How can an antibody grip a surface that mixes carboxylates, which are costly to strip of water, with hydrophobic side chains spread over helices and strands? That is the problem posed by this site on the target, a type II toxin-antitoxin system HicB family antitoxin from Bacteroidota. All structures and binding changes here are computed, and none is measured at the bench.

Target sequence: MAKNTLQKESNSISLNVQVALFQEDGIWVAYCPALEVSSYGDDEHDAKNAFEEAIGIFLSETERKGTLEKYLLKLGWQLQQKPKPMYNQPHRSLQQNRRLLKKSPRIYNERIAIPVA

Starting antibody Fv: VH: EVQLVESGGALVQPGRSLRLSCAASGFTFSKYRMHWVRQAPGKGLEWVSGIKHDGDSIGYADSVKGRFTISRDNAKNSLYLQVNSLRAEDTALYYCVKQSGFSIPPLGGSMFTQYWGQGTLVTVSS VL: DIVMTQFPLSLPVTPGEPASISCRSSQSLSGSSGLIKVDWYLQKPGQSPQLLIYLASNRASGVPDRFSGSGSGTDFTLKISRVEAEDVGVYYCMQRHSPRTFGQGTRLEIK

A model of the two together, with the target as the first chain:
């Protein structure tokens, strides 16, 4: 399984996270436990696309405000300095979230890179 | 910034046809479900039709079934509504609508967004 | 089609006072989770409609916390804890089942 990772390069930020996709009372939800970011849609595709939008906003706004790393650390992300600096979040949050697992979610990886000034 | 600009509304006689357009910018149009909503002068809102990202319609209001056809051209970032066999009750301002909903806790939580154009007016009169 | 019926259709209010707008659906819209496919819109004079509340109880981006939504089954309510002059306009409920349908609108005015 791919892991939850964030890597800052000189001109970009790259993020890879696991997302749980499920339906609750006819509403599709995409939820990222590693970041606590959610999105909603009328069908599966709408929820996934809204999630891509939400993650882009998350990265750009928290980087602009200088709060990204503080937020990651607050949620238990760990900085690995070698061989290159990388934040990672162990995938154990899904196994610990029994209520989410009861929804029988589909799991997929969201990968995004944004430029930074 | 998201922008939706409708066009193609006109004054026409009953039984005529028009093609309404909505030019979209500021987002990846090809990924989003789009809708047409209309409002007759001095009246409330009426959903008309919606279309999925890939061009499949999701339905029509009963009042327009068989007369209206929704479509999109993702290469041109454009949404269309073909309005045929127009009737006086089709007189309305026609809006193009996009919506997204998400929650981003470090930015204050819920960030549900919805965008409406300014509308294009169709008037059906003898 | 699901019919949405709003009450009242006209709502004169005094600034600073609370306001409550009701919407009733012709069929039950409830799920056990509390996520219900009902949205609320405000159309200010001369403007396009704007989303206030989505999925019965969630405020849209930029909507003040004096607005709240609630309801289940066939009965849904939009409340404004203290009405301000900028709240003037027509309020619509909408259900998101297919086809989507709006209530007939409630005109809120300052008296």
């Amino acid at each position: 399984m791919a892991k939850n990772t964030l890597q800052k390069e000189s001109n970009s930020i790259s993020l890879n996270v696991q997302v749980a996709l499920f339906q609750e009372d006819g509403i599709w939800v995409a939820y990222c436990p590693a970041l606590e970011v959610s999105s909603y849609g009328d069908d599966e595709h709408d929820a996934k696309n809204a999630f891509e939008e939400a993650i882009g906003i998350f990265l750009s706004e928290t980087e602009r405000k200088g709060t990204l790393e503080k937020y990651l650390l607050k949620l238990g992300w760990q900085l690995q300095q070698k061989p290159k600096p990388m934040y990672n979040q162990p995938h154990r949050s899904l196994q610990q979230n029994r209520r989410l697992l009861k929804k029988s979610p589909r799991i997929y990886n969201e990968r995004i890179a944004i430029p930074v000034a | 910034e998201v922008q939706l600009v409708e066009s193609g509304g006109a004054l026409v006689q009953p039984g005529r046809s028009l093609r309404l357009s909505c030019a979209a910018s500021g987002f990846t149009f090809s990924k989003y479900r789009m809708h047409w909503v209309r409002q007759a002068p001095g009246k409330g809102l009426e959903w008309v039709s919606g279309i999925k990202h890939d061009g499949d319609s999701i339905g029509y209001a009963d009042s327009v079934k068989g007369r209206f056809t929704i479509s999109r051209d993702n290469a041109k970032n454009s949404l269309y509504l073909q309005v045929n066999s127009l009737r006086a009750e089709d007189t309305a301002l026609y809006y193009c609508v996009k919506q997204s909903g998400f929650s981003i806790p470090p930015l204050g939580g819920s960030m549900f967004t919805q965008y409406w154009g300014q509308g294009t007016l169709v008037t059906v009169s003898s | 089609d699901i019919v949405m019926t709003q009450f009242p259709l006209s709502l004169p209010v005094t600034p600073g006072e609370p306001a409550s707008i009701s919407c009733r659906s012709s069929q039950s819209l409830s799920g056990s989770s509390g996520l219900i496919k009902v949205d609320w819109y405000l159309q200010k004079p001369g403007q396009s409609p704007q989303l206030l509340i989505y999925l019965a109880s969630n405020r849209a981006s930029g909507v003040p916390d004096r607005f709240s939504g609630s309801g289940s089954g066939t009965d849904f309510t939009l409340k404004i804890s203290r009405v301000e002059a900028e709240d003037v306009g027509v309020y619509y409920c909408m259900q998101r089942h297919s086809p989507r349908t709006f209530g007939q609108g409630t005109r809120l005015e300052i008296k």

Numbering runs sequentially along each chain. Each design is compared with the parent, the best design so far.

What follows from light-chain Ser33Val with Leu35Val, both in CDR-L1?

Prediction: Binding is reduced. In the parent, light-chain Ser33 hydrogen-bonds to target Asp25 and lies against Glu24, while light-chain Leu35 rests on target Ile27. Valine lacks serine's hydroxyl and leucine's reach, so either replacement could be costly, but the variant has no reliable pose to check. The parent stays.

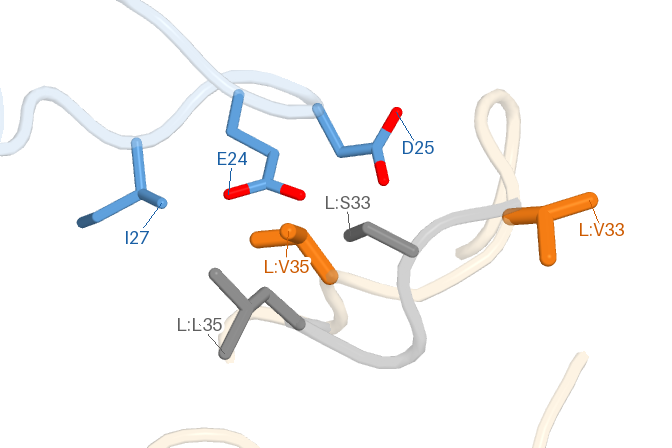
Light-chain Ser33Val and Leu35Val near target Glu24, Asp25 and Ile27, with old side chains gray, new ones orange and target residues blue. Each close-up shows one of several predicted models, with close polar atoms joined by dashes; the text counts only contacts that most of the models share.

How does light-chain Ser33Leu fare alongside Arg100His in CDR-L3?

Prediction: This design binds far more weakly and is dropped. Leucine cannot supply serine's side-chain hydrogen bond to target Asp25, and the shorter, mostly neutral histidine is a poor substitute for arginine's salt bridge to target Asp42. Both explanations are plausible, though the new pose is uncertain and the replacements are not separated.

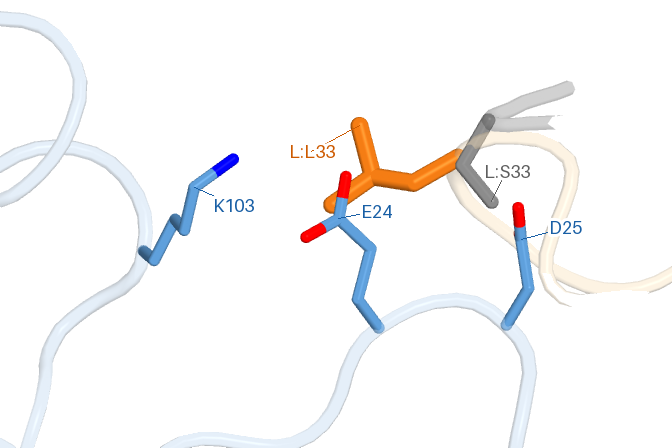
Light-chain Ser33Leu laid onto the parent's pose, with target Glu24, Asp25 and Lys103.

What about light-chain Ser32Tyr alone?

Prediction: It binds more weakly, so the parent is retained. The serine hydrogen-bonds to target Asp25 through its backbone, which tyrosine could also do. The large ring may disturb CDR-L1, but without a dependable pose the contacts offer no explanation.

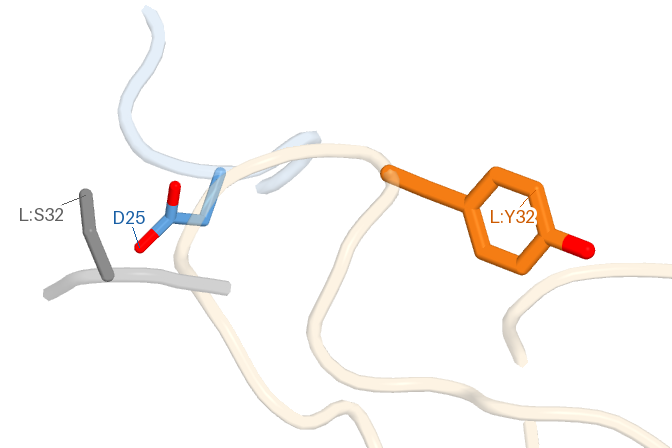
Light-chain Ser32Tyr laid onto the parent's pose beside target Asp25.

What happens with heavy-chain Arg33Lys in CDR-H1 plus light-chain Gly34Thr?

Prediction: Binding is reduced, and neither replacement is kept. The arginine forms salt bridges with target Asp43 and Asp46, while the glycine only grazes target Asp25. Lysine preserves the charge, whereas threonine restricts a flexible backbone. With the new pose unresolved, the cause remains open.

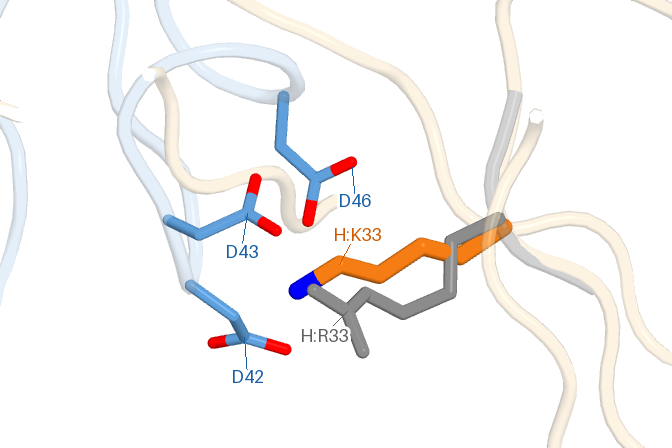
Heavy-chain Arg33Lys laid onto the parent's pose, with target Asp42, Asp43 and Asp46.

How does heavy-chain Gly108Phe in CDR-H3 combine with light-chain Arg96Ile?

Prediction: Binding is improved, and this becomes the parent. The glycine has no lasting contact, but phenylalanine settles against target Val37 and Phe58, probably burying hydrophobic surface. The isoleucine gives up arginine's salt bridge to target Asp42 and only brushes Ile27. The pose also shifts, and the backbone hydrogen bond with target Tyr40 passes from heavy-chain Gly101 to Phe102.

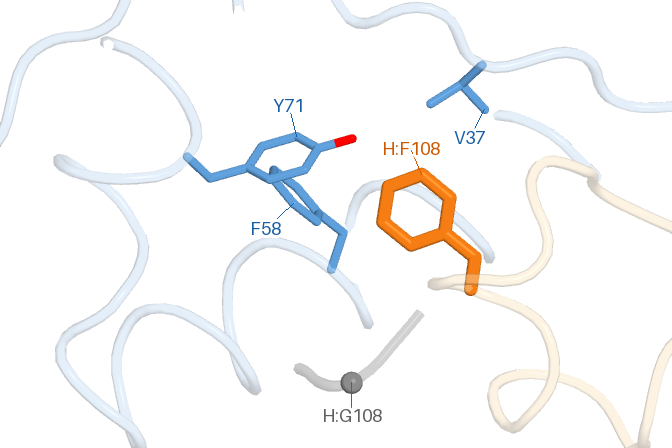
Heavy-chain Gly108Phe with target Val37, Phe58 and Tyr71, the old binder laid onto the new pose.

What does heavy-chain Lys31Tyr do in CDR-H1?

Prediction: Binding is essentially unchanged, and the parent stays. Tyrosine keeps the backbone hydrogen bond to target His45 and the packing on Asn49, but loses the hydrogen bond to Asn49 and the salt bridge to Glu52. Heavy-chain Lys98 also loses its bridge to target Glu53. These interactions appear dispensable here.

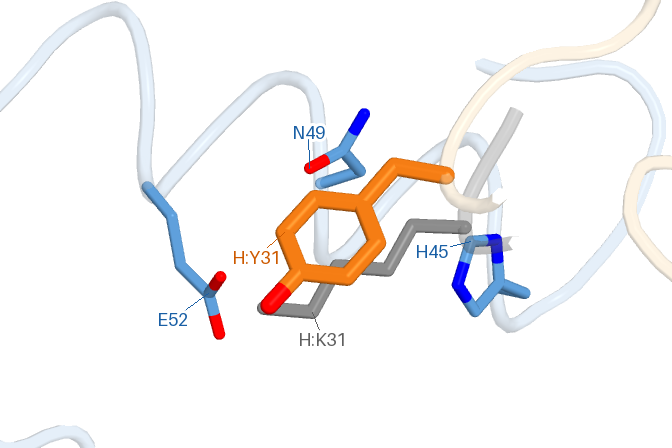
Heavy-chain Lys31Tyr with target His45, Asn49 and Glu52.

What if light-chain Ile96Arg returns the original residue to CDR-L3?

Prediction: The design binds more tightly and takes over as parent. A glancing contact with target Ile27 gives way to the salt bridge with Asp42, suggesting that charge suits this position. Heavy-chain Gly108Phe is now the only difference from the start, so the net gain belongs to that replacement.

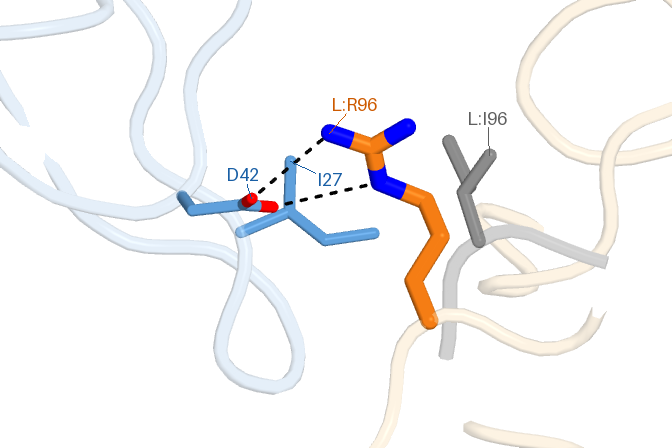
Light-chain Ile96Arg with target Ile27 and Asp42.

What comes of heavy-chain Gly101Leu with Pro105Ile, both in CDR-H3?

Prediction: Binding is improved, and both are carried forward. The glycine and proline make only faint contacts in the parent. Leucine now lies against target Asn49 and Ala50, and isoleucine against target Val37 and Phe58. Heavy-chain Ser103 also gains a hydrogen bond to the backbone of target Ala50. Fuller packing probably helps, though the share of each replacement is unknown.

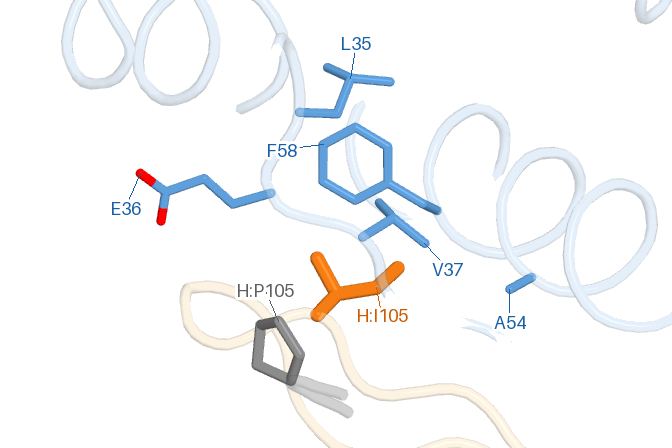
Heavy-chain Pro105Ile with target Leu35, Glu36, Val37, Ala54 and Phe58.

How does the same loop respond to heavy-chain Phe102Trp?

Prediction: Binding is reduced, so phenylalanine stays. Both residues pair backbone to backbone with target Tyr40 and pack against it, so the contacts do not explain the loss. The bulkier indole may simply fit less comfortably.

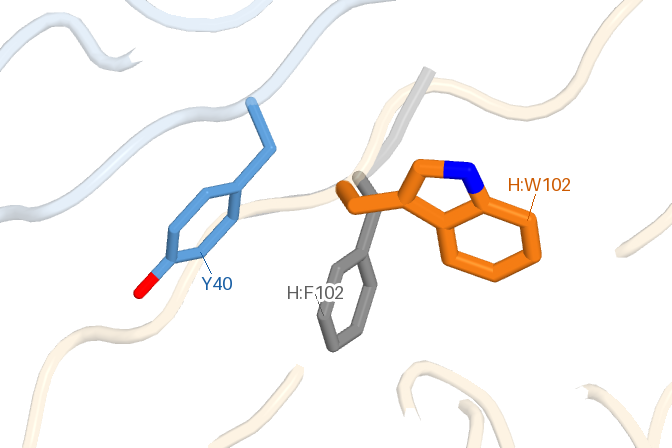
Heavy-chain Phe102Trp beside target Tyr40.

What results from heavy-chain Met111Ile in CDR-H3 with light-chain Tyr54Phe in the framework?

Prediction: This pair binds more tightly and gives the new parent. Isoleucine covers target Ala54 and Ile57 as methionine does, perhaps with less flexibility to lose on binding. The light-chain ring loses its slight touch on target Tyr40. Elsewhere, heavy-chain Tyr32 gains packing on target Asn49 and Glu53, and heavy-chain Thr113 hydrogen-bonds to that glutamate, while heavy-chain His53 loses its hydrogen bond to target His45. Neither replacement can be credited alone.

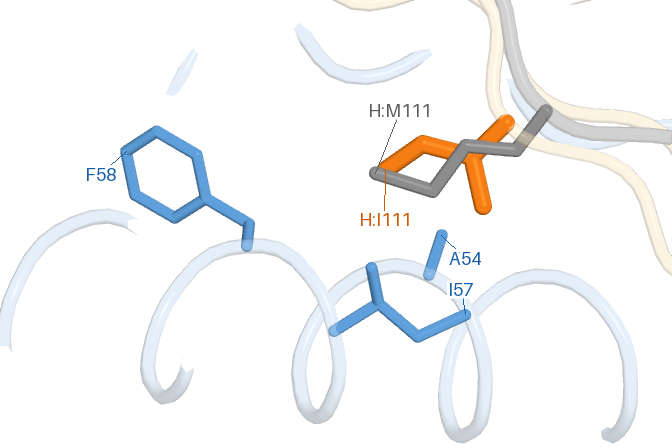
Heavy-chain Met111Ile with target Ala54, Ile57 and Phe58.

What does heavy-chain Phe102Tyr change?

Prediction: Binding stays about level, and the parent is kept. The backbone pairing with target Tyr40 persists, and the new ring packs against that residue. The added hydroxyl finds no target partner, which may be why it brings no benefit.

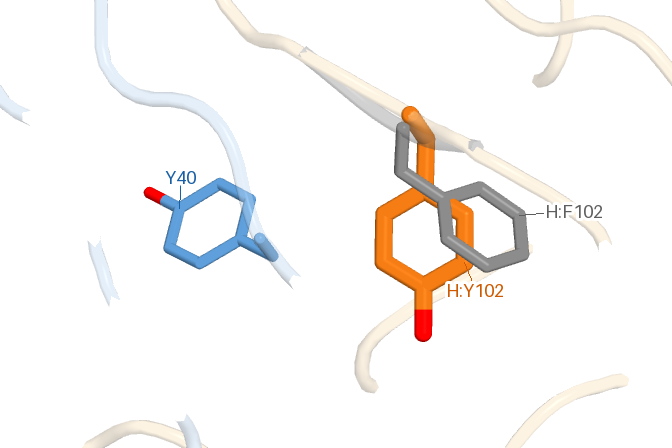
Heavy-chain Phe102Tyr beside target Tyr40.

And if heavy-chain Phe102Tyr is combined with heavy-chain Arg33Lys?

Prediction: Binding is about unchanged, and neither is adopted. Lysine maintains arginine's salt bridges to target Asp43 and Asp46, and tyrosine maintains the backbone bond with target Tyr40. Either cation seems to serve here. That casts suspicion on light-chain Gly34Thr in the earlier pairing, although the parent was different.

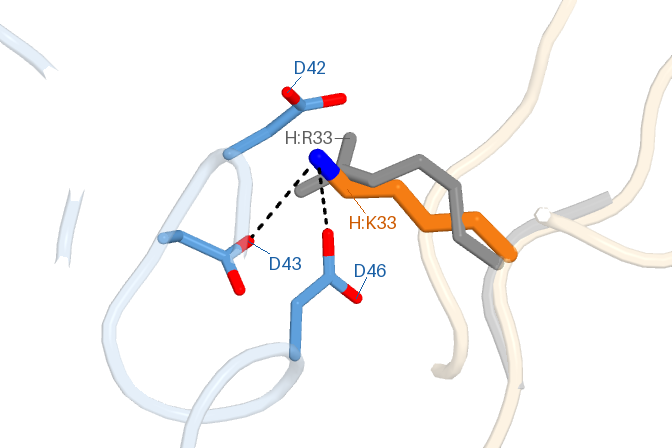
Heavy-chain Arg33Lys with target Asp42, Asp43 and Asp46.

How does light-chain Ser32His compare with the parent?

Prediction: Binding is much the same, so serine remains. Histidine preserves the backbone hydrogen bond to target Asp25, an interaction that needs no particular side chain. Tyrosine's poorer result in the starting design suggests that this tolerance may have limits.

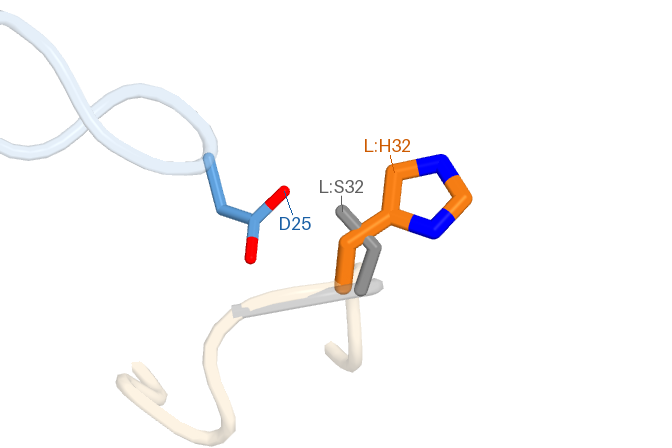
Light-chain Ser32His beside target Asp25.

What is the effect of heavy-chain Phe102Ile with Ile111Ala?

Prediction: Binding is greatly reduced, and the parent stands. Heavy-chain Ile102 retains the backbone bond with target Tyr40 and packs against it, but heavy-chain Ala111 reaches only target Ala54, losing Ile57. Heavy-chain Lys98 also loses its salt bridge to target Glu53, while a few contacts form elsewhere. A gap over the helix is a plausible cause, but removing the aromatic ring may matter too.

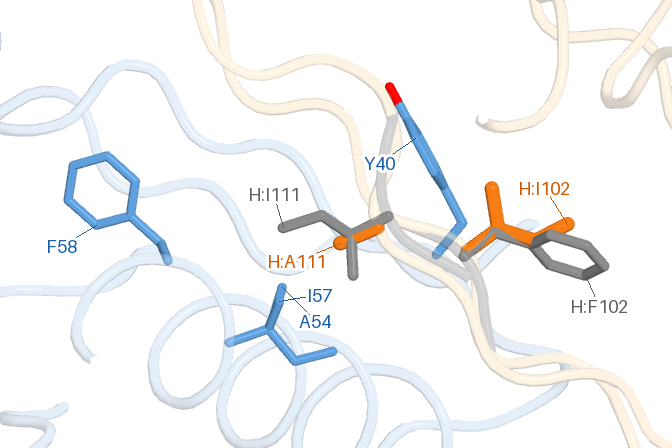
Heavy-chain Phe102Ile and Ile111Ala with target Tyr40, Ala54, Ile57 and Phe58.

What happens when heavy-chain Leu107Gly removes a CDR-H3 side chain?

Prediction: Binding hardly changes, and leucine is retained. Leucine packs against target Tyr71 and Leu75 and makes a backbone hydrogen bond to Tyr71, whereas glycine merely skims that tyrosine. These contacts evidently add little in the prediction.

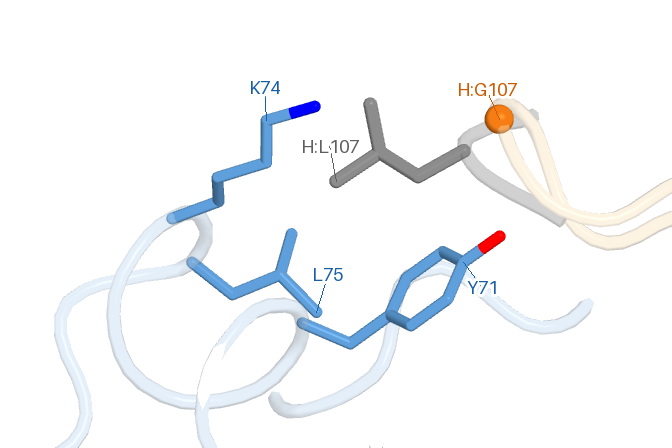
Heavy-chain Leu107Gly with target Tyr71, Lys74 and Leu75.

The best design overall carries heavy-chain Gly101Leu, Pro105Ile, Gly108Phe and Met111Ile with light-chain Tyr54Phe. It is predicted to bind far more tightly than the start, with a confidently modelled interface.

Final sequence: VH: EVQLVESGGALVQPGRSLRLSCAASGFTFSKYRMHWVRQAPGKGLEWVSGIKHDGDSIGYADSVKGRFTISRDNAKNSLYLQVNSLRAEDTALYYCVKQSLFSIIPLFGSIFTQYWGQGTLVTVSS VL: DIVMTQFPLSLPVTPGEPASISCRSSQSLSGSSGLIKVDWYLQKPGQSPQLLIFLASNRASGVPDRFSGSGSGTDFTLKISRVEAEDVGVYYCMQRHSPRTFGQGTRLEIK

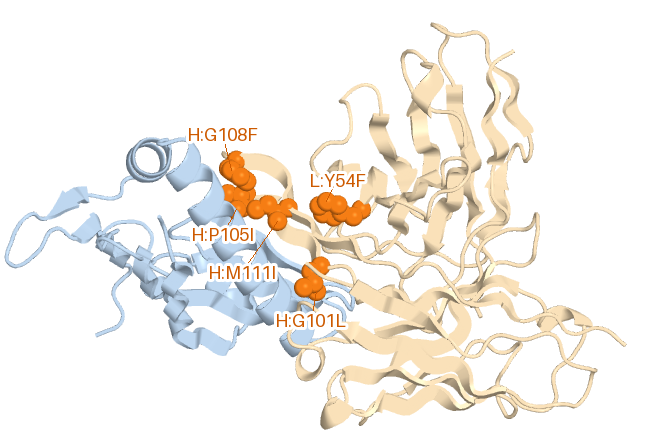
The final complex, with the target pale blue, the binder pale orange and side chains that differ from the start as orange spheres.

For this target, the predictions favor substantial hydrophobic side chains along CDR-H3. Heavy-chain Phe108, the best-supported replacement, ends up against target Phe58, Glu61, Thr62 and Tyr71. Heavy-chain Leu101 covers target Ala50, heavy-chain Ile105 covers target Val37 and Phe58, and heavy-chain Ile111 covers target Ala54 and Ile57. The loop also pairs its backbone with target Ser38 and Tyr40, where heavy-chain position 102 accepts phenylalanine or tyrosine.

The acidic patches favor polar partners: arginine at light-chain positions 96 and 100 for target Asp42, arginine or lysine at heavy-chain position 33 for target Asp43 and Asp46, and serine at light-chain position 33 for target Asp25. Heavy-chain positions 31 and 107 appear more forgiving.

The predictions argue against tryptophan at heavy-chain position 102, isoleucine at light-chain position 96 and, at least in the starting design, tyrosine at light-chain position 32. On evidence from paired replacements only, they also discourage a hydrophobic residue at light-chain position 33, histidine at light-chain position 100, and trimming heavy-chain positions 102 and 111 together.